The target is the bacterial FAD assembly factor SdhE.

Target sequence: MMIDLPDADLSPRRKRLIFRSDHRGTKEMDLLLGSFARKHIATMDEAMVDRFEVLLEMSDPDLYHWITGQEPTPPEWDDALMDMLKAHRYR

Starting minibinder sequence: HLTPKEIQVIEYQREVERAEEIMAGLKPGSKEWLAQRSLKIRAIYAKHAVLREIRRDREAANQ

Predicted starting complex, target first:
């Protein structure tokens, strides 16, 4: 069973990353990235958290096009995190 | 005074901004635009590698 509520013991860094994921500025990306972060951030190891933090600096159009397959994912991002995002179902 | 690593972060951020300025004058998806986006992505990655070093240095100083 998945717990949808934020873990009260999450580090301040991980809480900030959830906030950034929820506040992208478009409904679609808020839903996609926000739900992804709430589902996965507590169980990511530090290396994956580092990767996620960098990914949040990409533009929303780029991320959306890569995640939905409208454009090939750049080699720099063709990794396990992107695979998880492509598999993520949020609606 | 900024440390050498803080200067590095600023320089990488300037690289990101320069690539963005160049991209603004190019057709999205063109060869030139994609090359600049690749440079932007690499600069963002390098910036965060340095930011992680800064974070580790601050944590070590608090020990």
């Amino acid at each position: 069973m998945m717990i949808d509520l934020p873990d009260a013991d999450l580090s301040p860094r991980r809480k900030r990353l959830i906030f950034r994921s929820d506040h992208r500025g478009t409904k679609e990306m808020d839903l996609l990235l926000g739900s992804f972060a709430r589902k996965h951030i507590a169980t990511m190891d530090e290396a994956m958290v580092d990767r996620f933090e960098v990914l949040l600096e990409m533009s929303d159009p780029d991320l959306y096009h890569w995640i939905t397959g409208q454009e090939p994912t750049p080699p720099e991002w063709d990794d396990a995190l992107m695979d998880m995002l492509k598999a993520h179902r949020y609606r | 005074h900024l440390t050498p690593k803080e200067i590095q972060v600023i320089e990488y951020q300037r690289e990101v901004e320069r690539a963005e300025e160049i991209m603004a004058g190019l057709k999205p998806g063109s060869k030139e635009w994609l090359a600049q986006r690749s440079l932007k992505i690499r600069a963002i990655y390098a910036k965060h590698a340095v930011l992680r070093e800064i974070r580790r240095d601050r944590e070590a100083a608090n020990q």

All structures and outcomes here are computed from predictions of the binding interface, not measured.

## Variant 1: W33H and R37F

What happens when the binder's second helix receives W33H and R37F?

The variant ranks far lower and is set aside. In the parent sequence, R37 lies against target D62 and W66 and forms salt bridges with D62 and E71, while W33 only grazes D62. The variant cannot be placed reliably on the target. Phenylalanine's inability to form those bridges is a plausible cause, but neither substitution is tested alone.

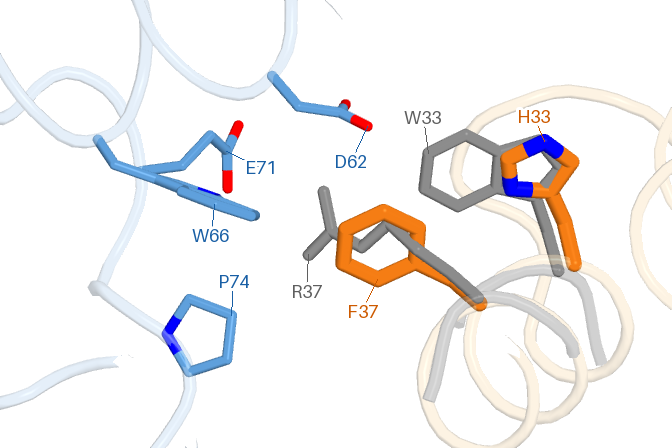
R37F and W33H near target D62, W66, E71 and P74, with old side chains gray, new ones orange and target residues blue. Here and below, any dashes link polar atoms that lie close in one sampled model; the text counts only contacts that most of the models share.

## Variant 2: Y45I

How does Y45I, further along the same helix, affect the design?

The modelled interface improves greatly, and this becomes the parent sequence. Y45 rests on target V54, whereas I45 meets target E76 and W77. Binder R42 also gains contact with E76, although binder H48 loses its packing against target E53. The compact, branched side chain may let the helix settle closer to the target's E76–W77 loop.

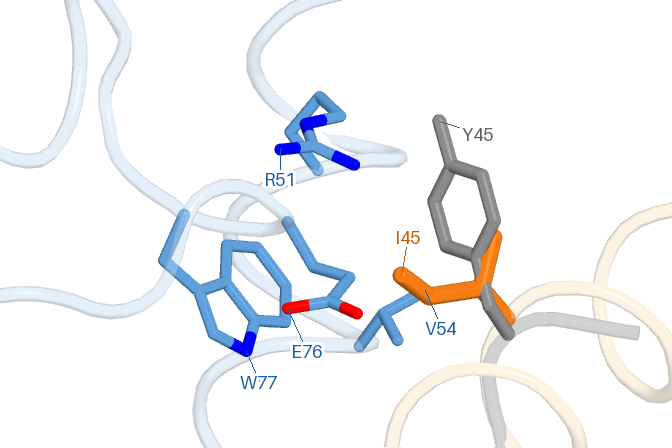
Y45I with target R51, V54, E76 and W77.

## Variant 3: I44Q

What does the neighbouring substitution I44Q do?

It is expected to give a much weaker binder, so I44 stays. Isoleucine contacts target E57 and M58, while glutamine keeps only M58. Binder R37 also leaves target D62 and W66 for P74 and the backbone of P72, and binder K40 pairs with D62 instead. A polar amide probably suits this spot less well than a hydrocarbon, with effects that spread along the helix.

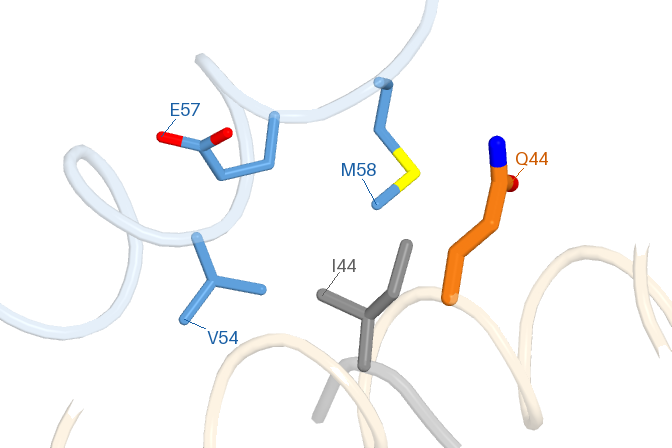
I44Q beside target V54, E57 and M58.

## Variant 4: H48W and L51I

How do H48W and L51I, both in the second helix, fare together?

The variant ranks higher, and both substitutions are carried forward. Where H48 contacts only target V54, W48 spans E53, V54 and E57, and binder R55 gains a salt bridge to target E53. Position 51 has no lasting contact before or after. The broad indole ring is therefore the likelier contributor, though its effect is not isolated.

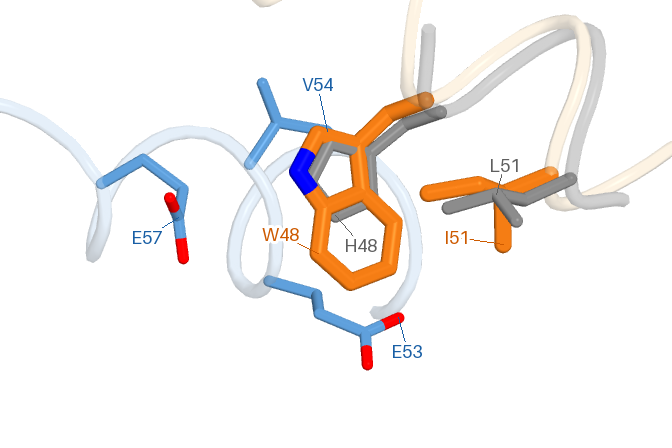
H48W and L51I with target E53, V54 and E57.

## Variant 5: I44K

What follows when I44K introduces a positive charge?

The modelled interface deteriorates sharply, and the parent sequence is kept. The packing of I44 against target E57 and M58 gives way to a complex with no dependable arrangement. Lysine could in principle pair with E57, but nonpolar contact with methionine and the glutamate's carbon chain seems to matter more.

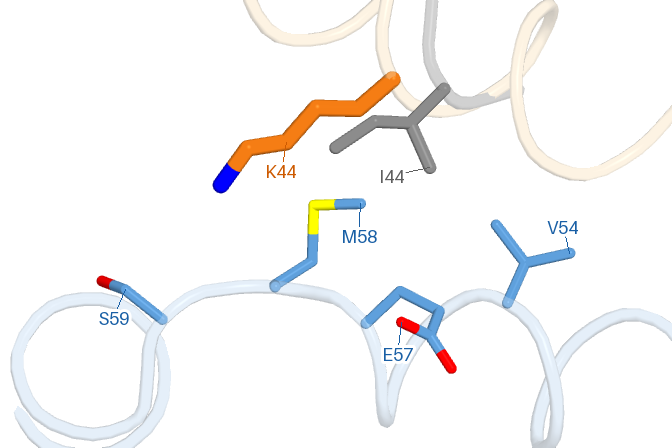
I44K near target V54, E57, M58 and S59.

## Variant 6: R37H and I44K

What is the result of combining R37H with I44K?

This variant ranks far below the parent sequence and is dropped. It replaces both the arginine that bridges to target D62 and E71 and the isoleucine against target E57 and M58, and no trustworthy binding geometry emerges. Since I44K alone is already so damaging, the effect of R37H cannot be separated.

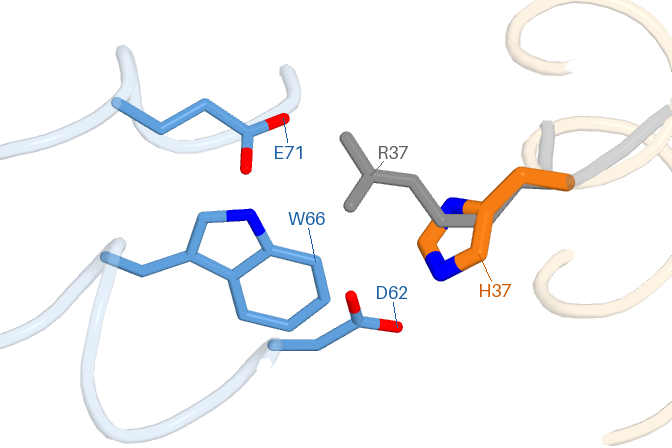
R37H, overlaid on the earlier design's pose, with target D62, W66 and E71.

## Variant 7: P28K

How does the design respond to P28K in a binder loop?

Its rank is essentially unchanged, and P28 is retained. Proline has no persistent target contact, while lysine forms a salt bridge with target E71. Binder R37, S38 and I41 gain contacts with target P74, E76 and W77, respectively, but R37 loses its hold on D62 and W66. The gains and losses may cancel.

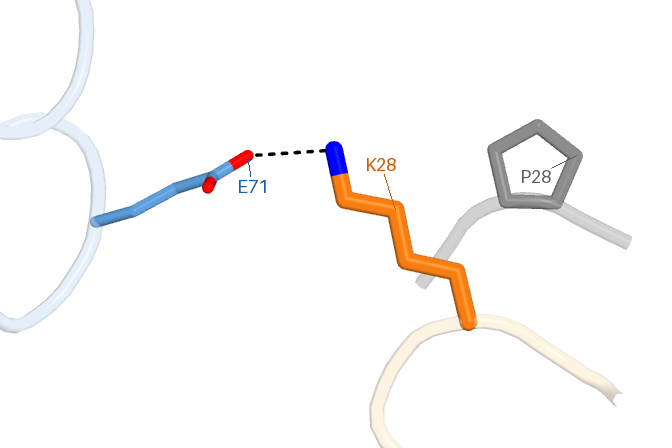
P28K with target E71.

## Variant 8: R52H

What comes of R52H, late in the second helix?

The variant is expected to be a stronger binder and becomes the parent sequence. Histidine gives up arginine's salt bridge to target D50 but still lies against that residue, and it adds a hydrogen bond to target E53. Binder I45 also picks up contact with target W77 again. A shorter polar side chain apparently fits well enough to outweigh the lost charge pair.

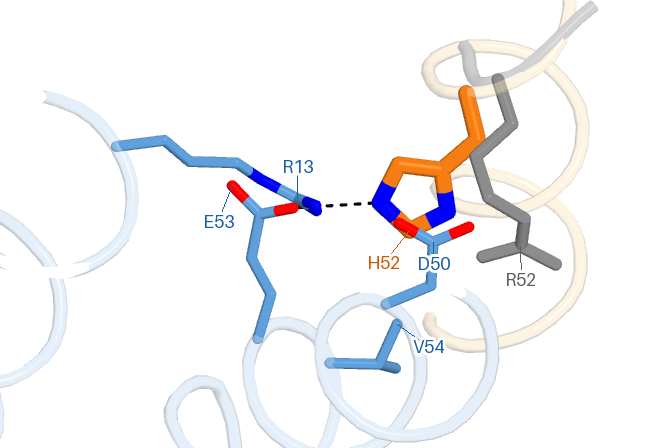
R52H among target R13, D50, E53 and V54.

## Variant 9: R42Q

What happens when R42Q removes a charge from the second helix?

The modelled interface holds about level, and the substitution is not adopted. Both side chains lie against target E76, with glutamine offering a hydrogen bond in place of arginine's salt bridge. This suggests that the charge is dispensable here.

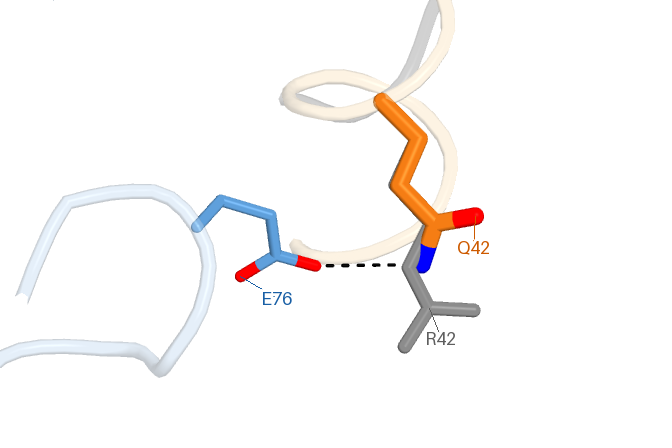
R42Q beside target E76.

## Variant 10: L34K

Where does L34K, early in the second helix, leave the design?

It ranks about the same, so L34 remains. Leucine and lysine each only brush target E71, and no salt bridge forms. Binder R37 loses contact with target W66 at no evident cost. Position 34 seems too peripheral to have much influence.

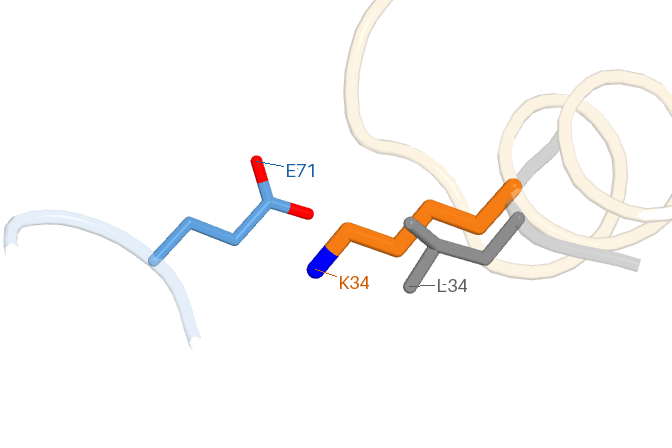
L34K near target E71.

## Variant 11: I41R

What is the effect of I41R, within the second helix?

A much weaker binder is predicted, and I41 is kept. Isoleucine contacts target W66 and E76. Arginine keeps W66 and forms a salt bridge with target D62, but lets go of E76. Meanwhile, binder R37 loses its packing against D62 and W66, as does binder R42 against E76. The long, charged side chain may compete with R37 and unsettle its neighbours.

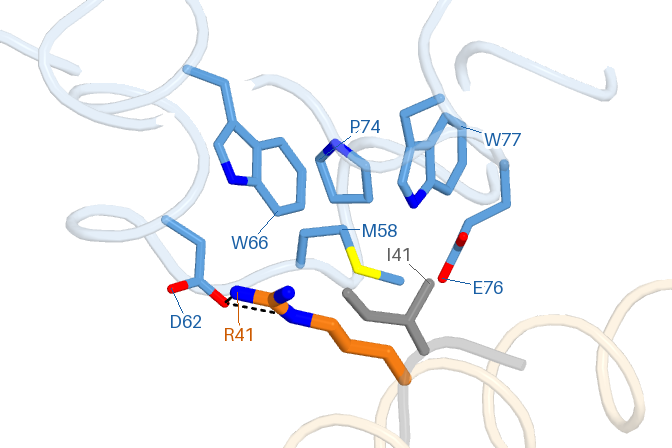
I41R with target M58, D62, W66, P74, E76 and W77.

## Variant 12: R42Y and I45M

How does the helix pair R42Y and I45M compare with the parent sequence?

The modelled interface deteriorates, and neither substitution is kept. M45 preserves isoleucine's contacts with target E76 and W77, but Y42 loses arginine's packing and salt bridge with E76. Binder I41 also parts from E76, and binder R37 from target W66. Looser contact around E76 could explain the decline, with either substitution or both responsible.

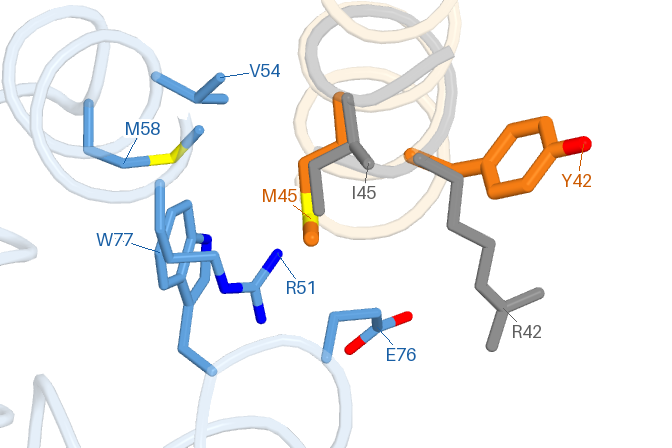
I45M and R42Y with target R51, V54, M58, E76 and W77.

## Variant 13: L34Y and R42M

What do L34Y and R42M do together?

Predicted binding is little changed, and the parent sequence stands. Y34, like leucine, only skims target E71. M42 loses the salt bridge to target E76 but stays against that residue. Alongside R42Q, this suggests that contact at position 42 matters more than charge.

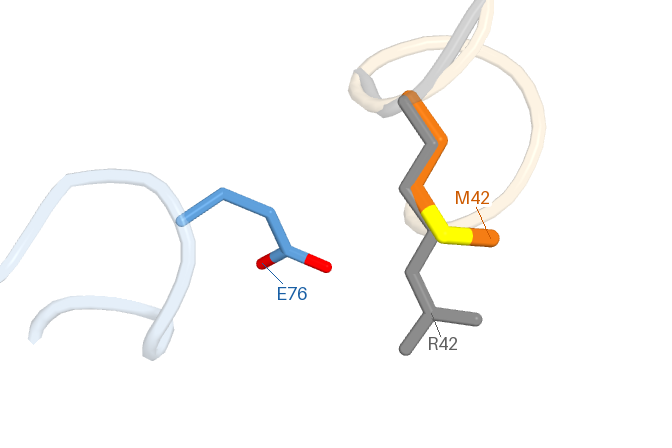
R42M next to target E76.

## Variant 14: W33K and H52N

How do W33K and H52N, far apart on the second helix, affect the ranking?

The variant ranks far lower and is discarded. K33 loses tryptophan's faint contact with target D62. N52 merely grazes target R13 and D50, giving up histidine's packing against D50 and its hydrogen bond to target E53. The loss at position 52 is more visible, but W33 might support the binder's own fold, so the cause remains open.

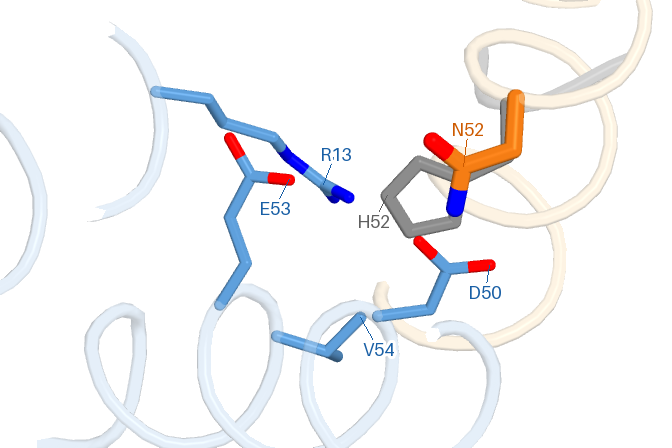
H52N among target R13, D50, E53 and V54.

## Variant 15: I44N

What happens when I44N installs a small amide?

The modelled interface deteriorates severely, so isoleucine stays. With asparagine replacing the residue that meets target E57 and M58, the binder's placement becomes uncertain. As with glutamine and lysine, the polar side chain probably cannot reproduce isoleucine's close nonpolar fit.

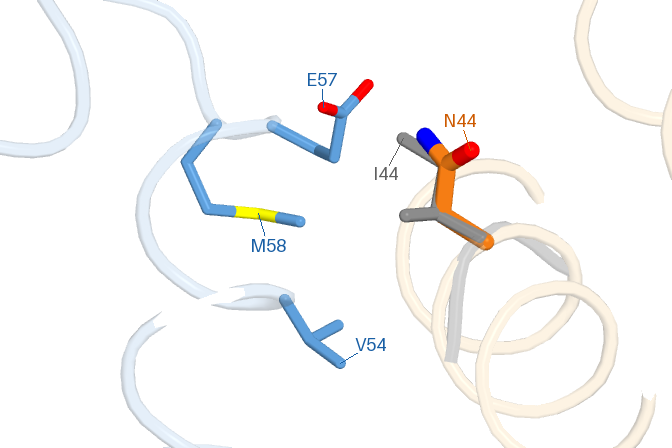
I44N, overlaid on the earlier design's pose, with target V54, E57 and M58.

## Variant 16: S38K and I44Y

How does the second helix respond to S38K with I44Y?

The variant is expected to bind far more weakly and is not carried forward. In the parent sequence, S38 lightly touches target E76 and I44 sits against target E57 and M58. The variant yields no reliable complex to compare. Tyrosine may be too bulky for position 44, although S38K could also contribute.

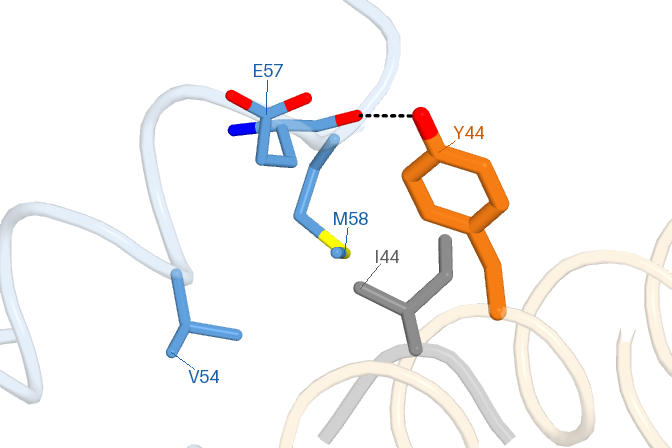
I44Y beside target V54, E57 and M58.

## What the predictions favor

The best design carries Y45I, H48W, L51I and R52H. It ranks far higher than the start, and its interface is predicted with confidence.

Final sequence: HLTPKEIQVIEYQREVERAEEIMAGLKPGSKEWLAQRSLKIRAIIAKWAVIHEIRRDREAANQ

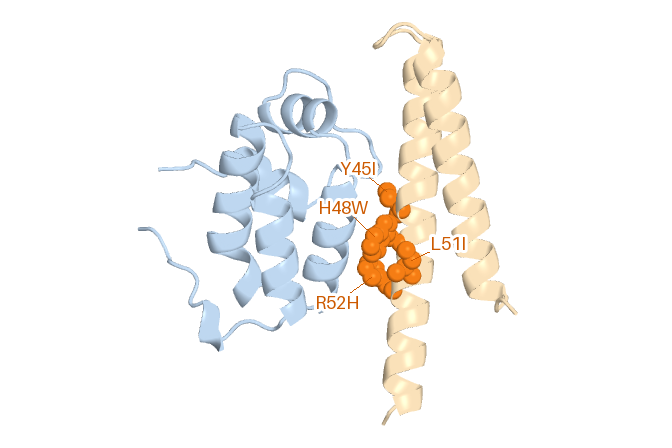
The final complex, with the target pale blue, the binder pale orange and side chains that differ from the start as orange spheres.

Against this acidic face of SdhE, the predictions favor a helix with a nonpolar centre and polar flanks. At the centre, they favor isoleucine at binder position 41 against target W66 and E76, at 44 against E57 and M58, and at 45 against E76 and W77. A broad aromatic at 48 appears to suit target E53, V54 and E57.

On the flanks, the favored design has R37 reaching target D62, W66 and E71, H52 meeting target D50 and E53, and R55 pairing with E53 despite the nearby target R13. Binder position 42 tolerates arginine, glutamine or methionine, all of which keep contact with target E76.

The predictions argue against polar, charged and possibly bulky residues at binder position 44, and against arginine at 41. They also suggest caution in replacing binder W33, R37 or H52, although that evidence comes only from paired substitutions. Even on this acidic surface, they do not favor an extra salt bridge gained at the expense of close packing.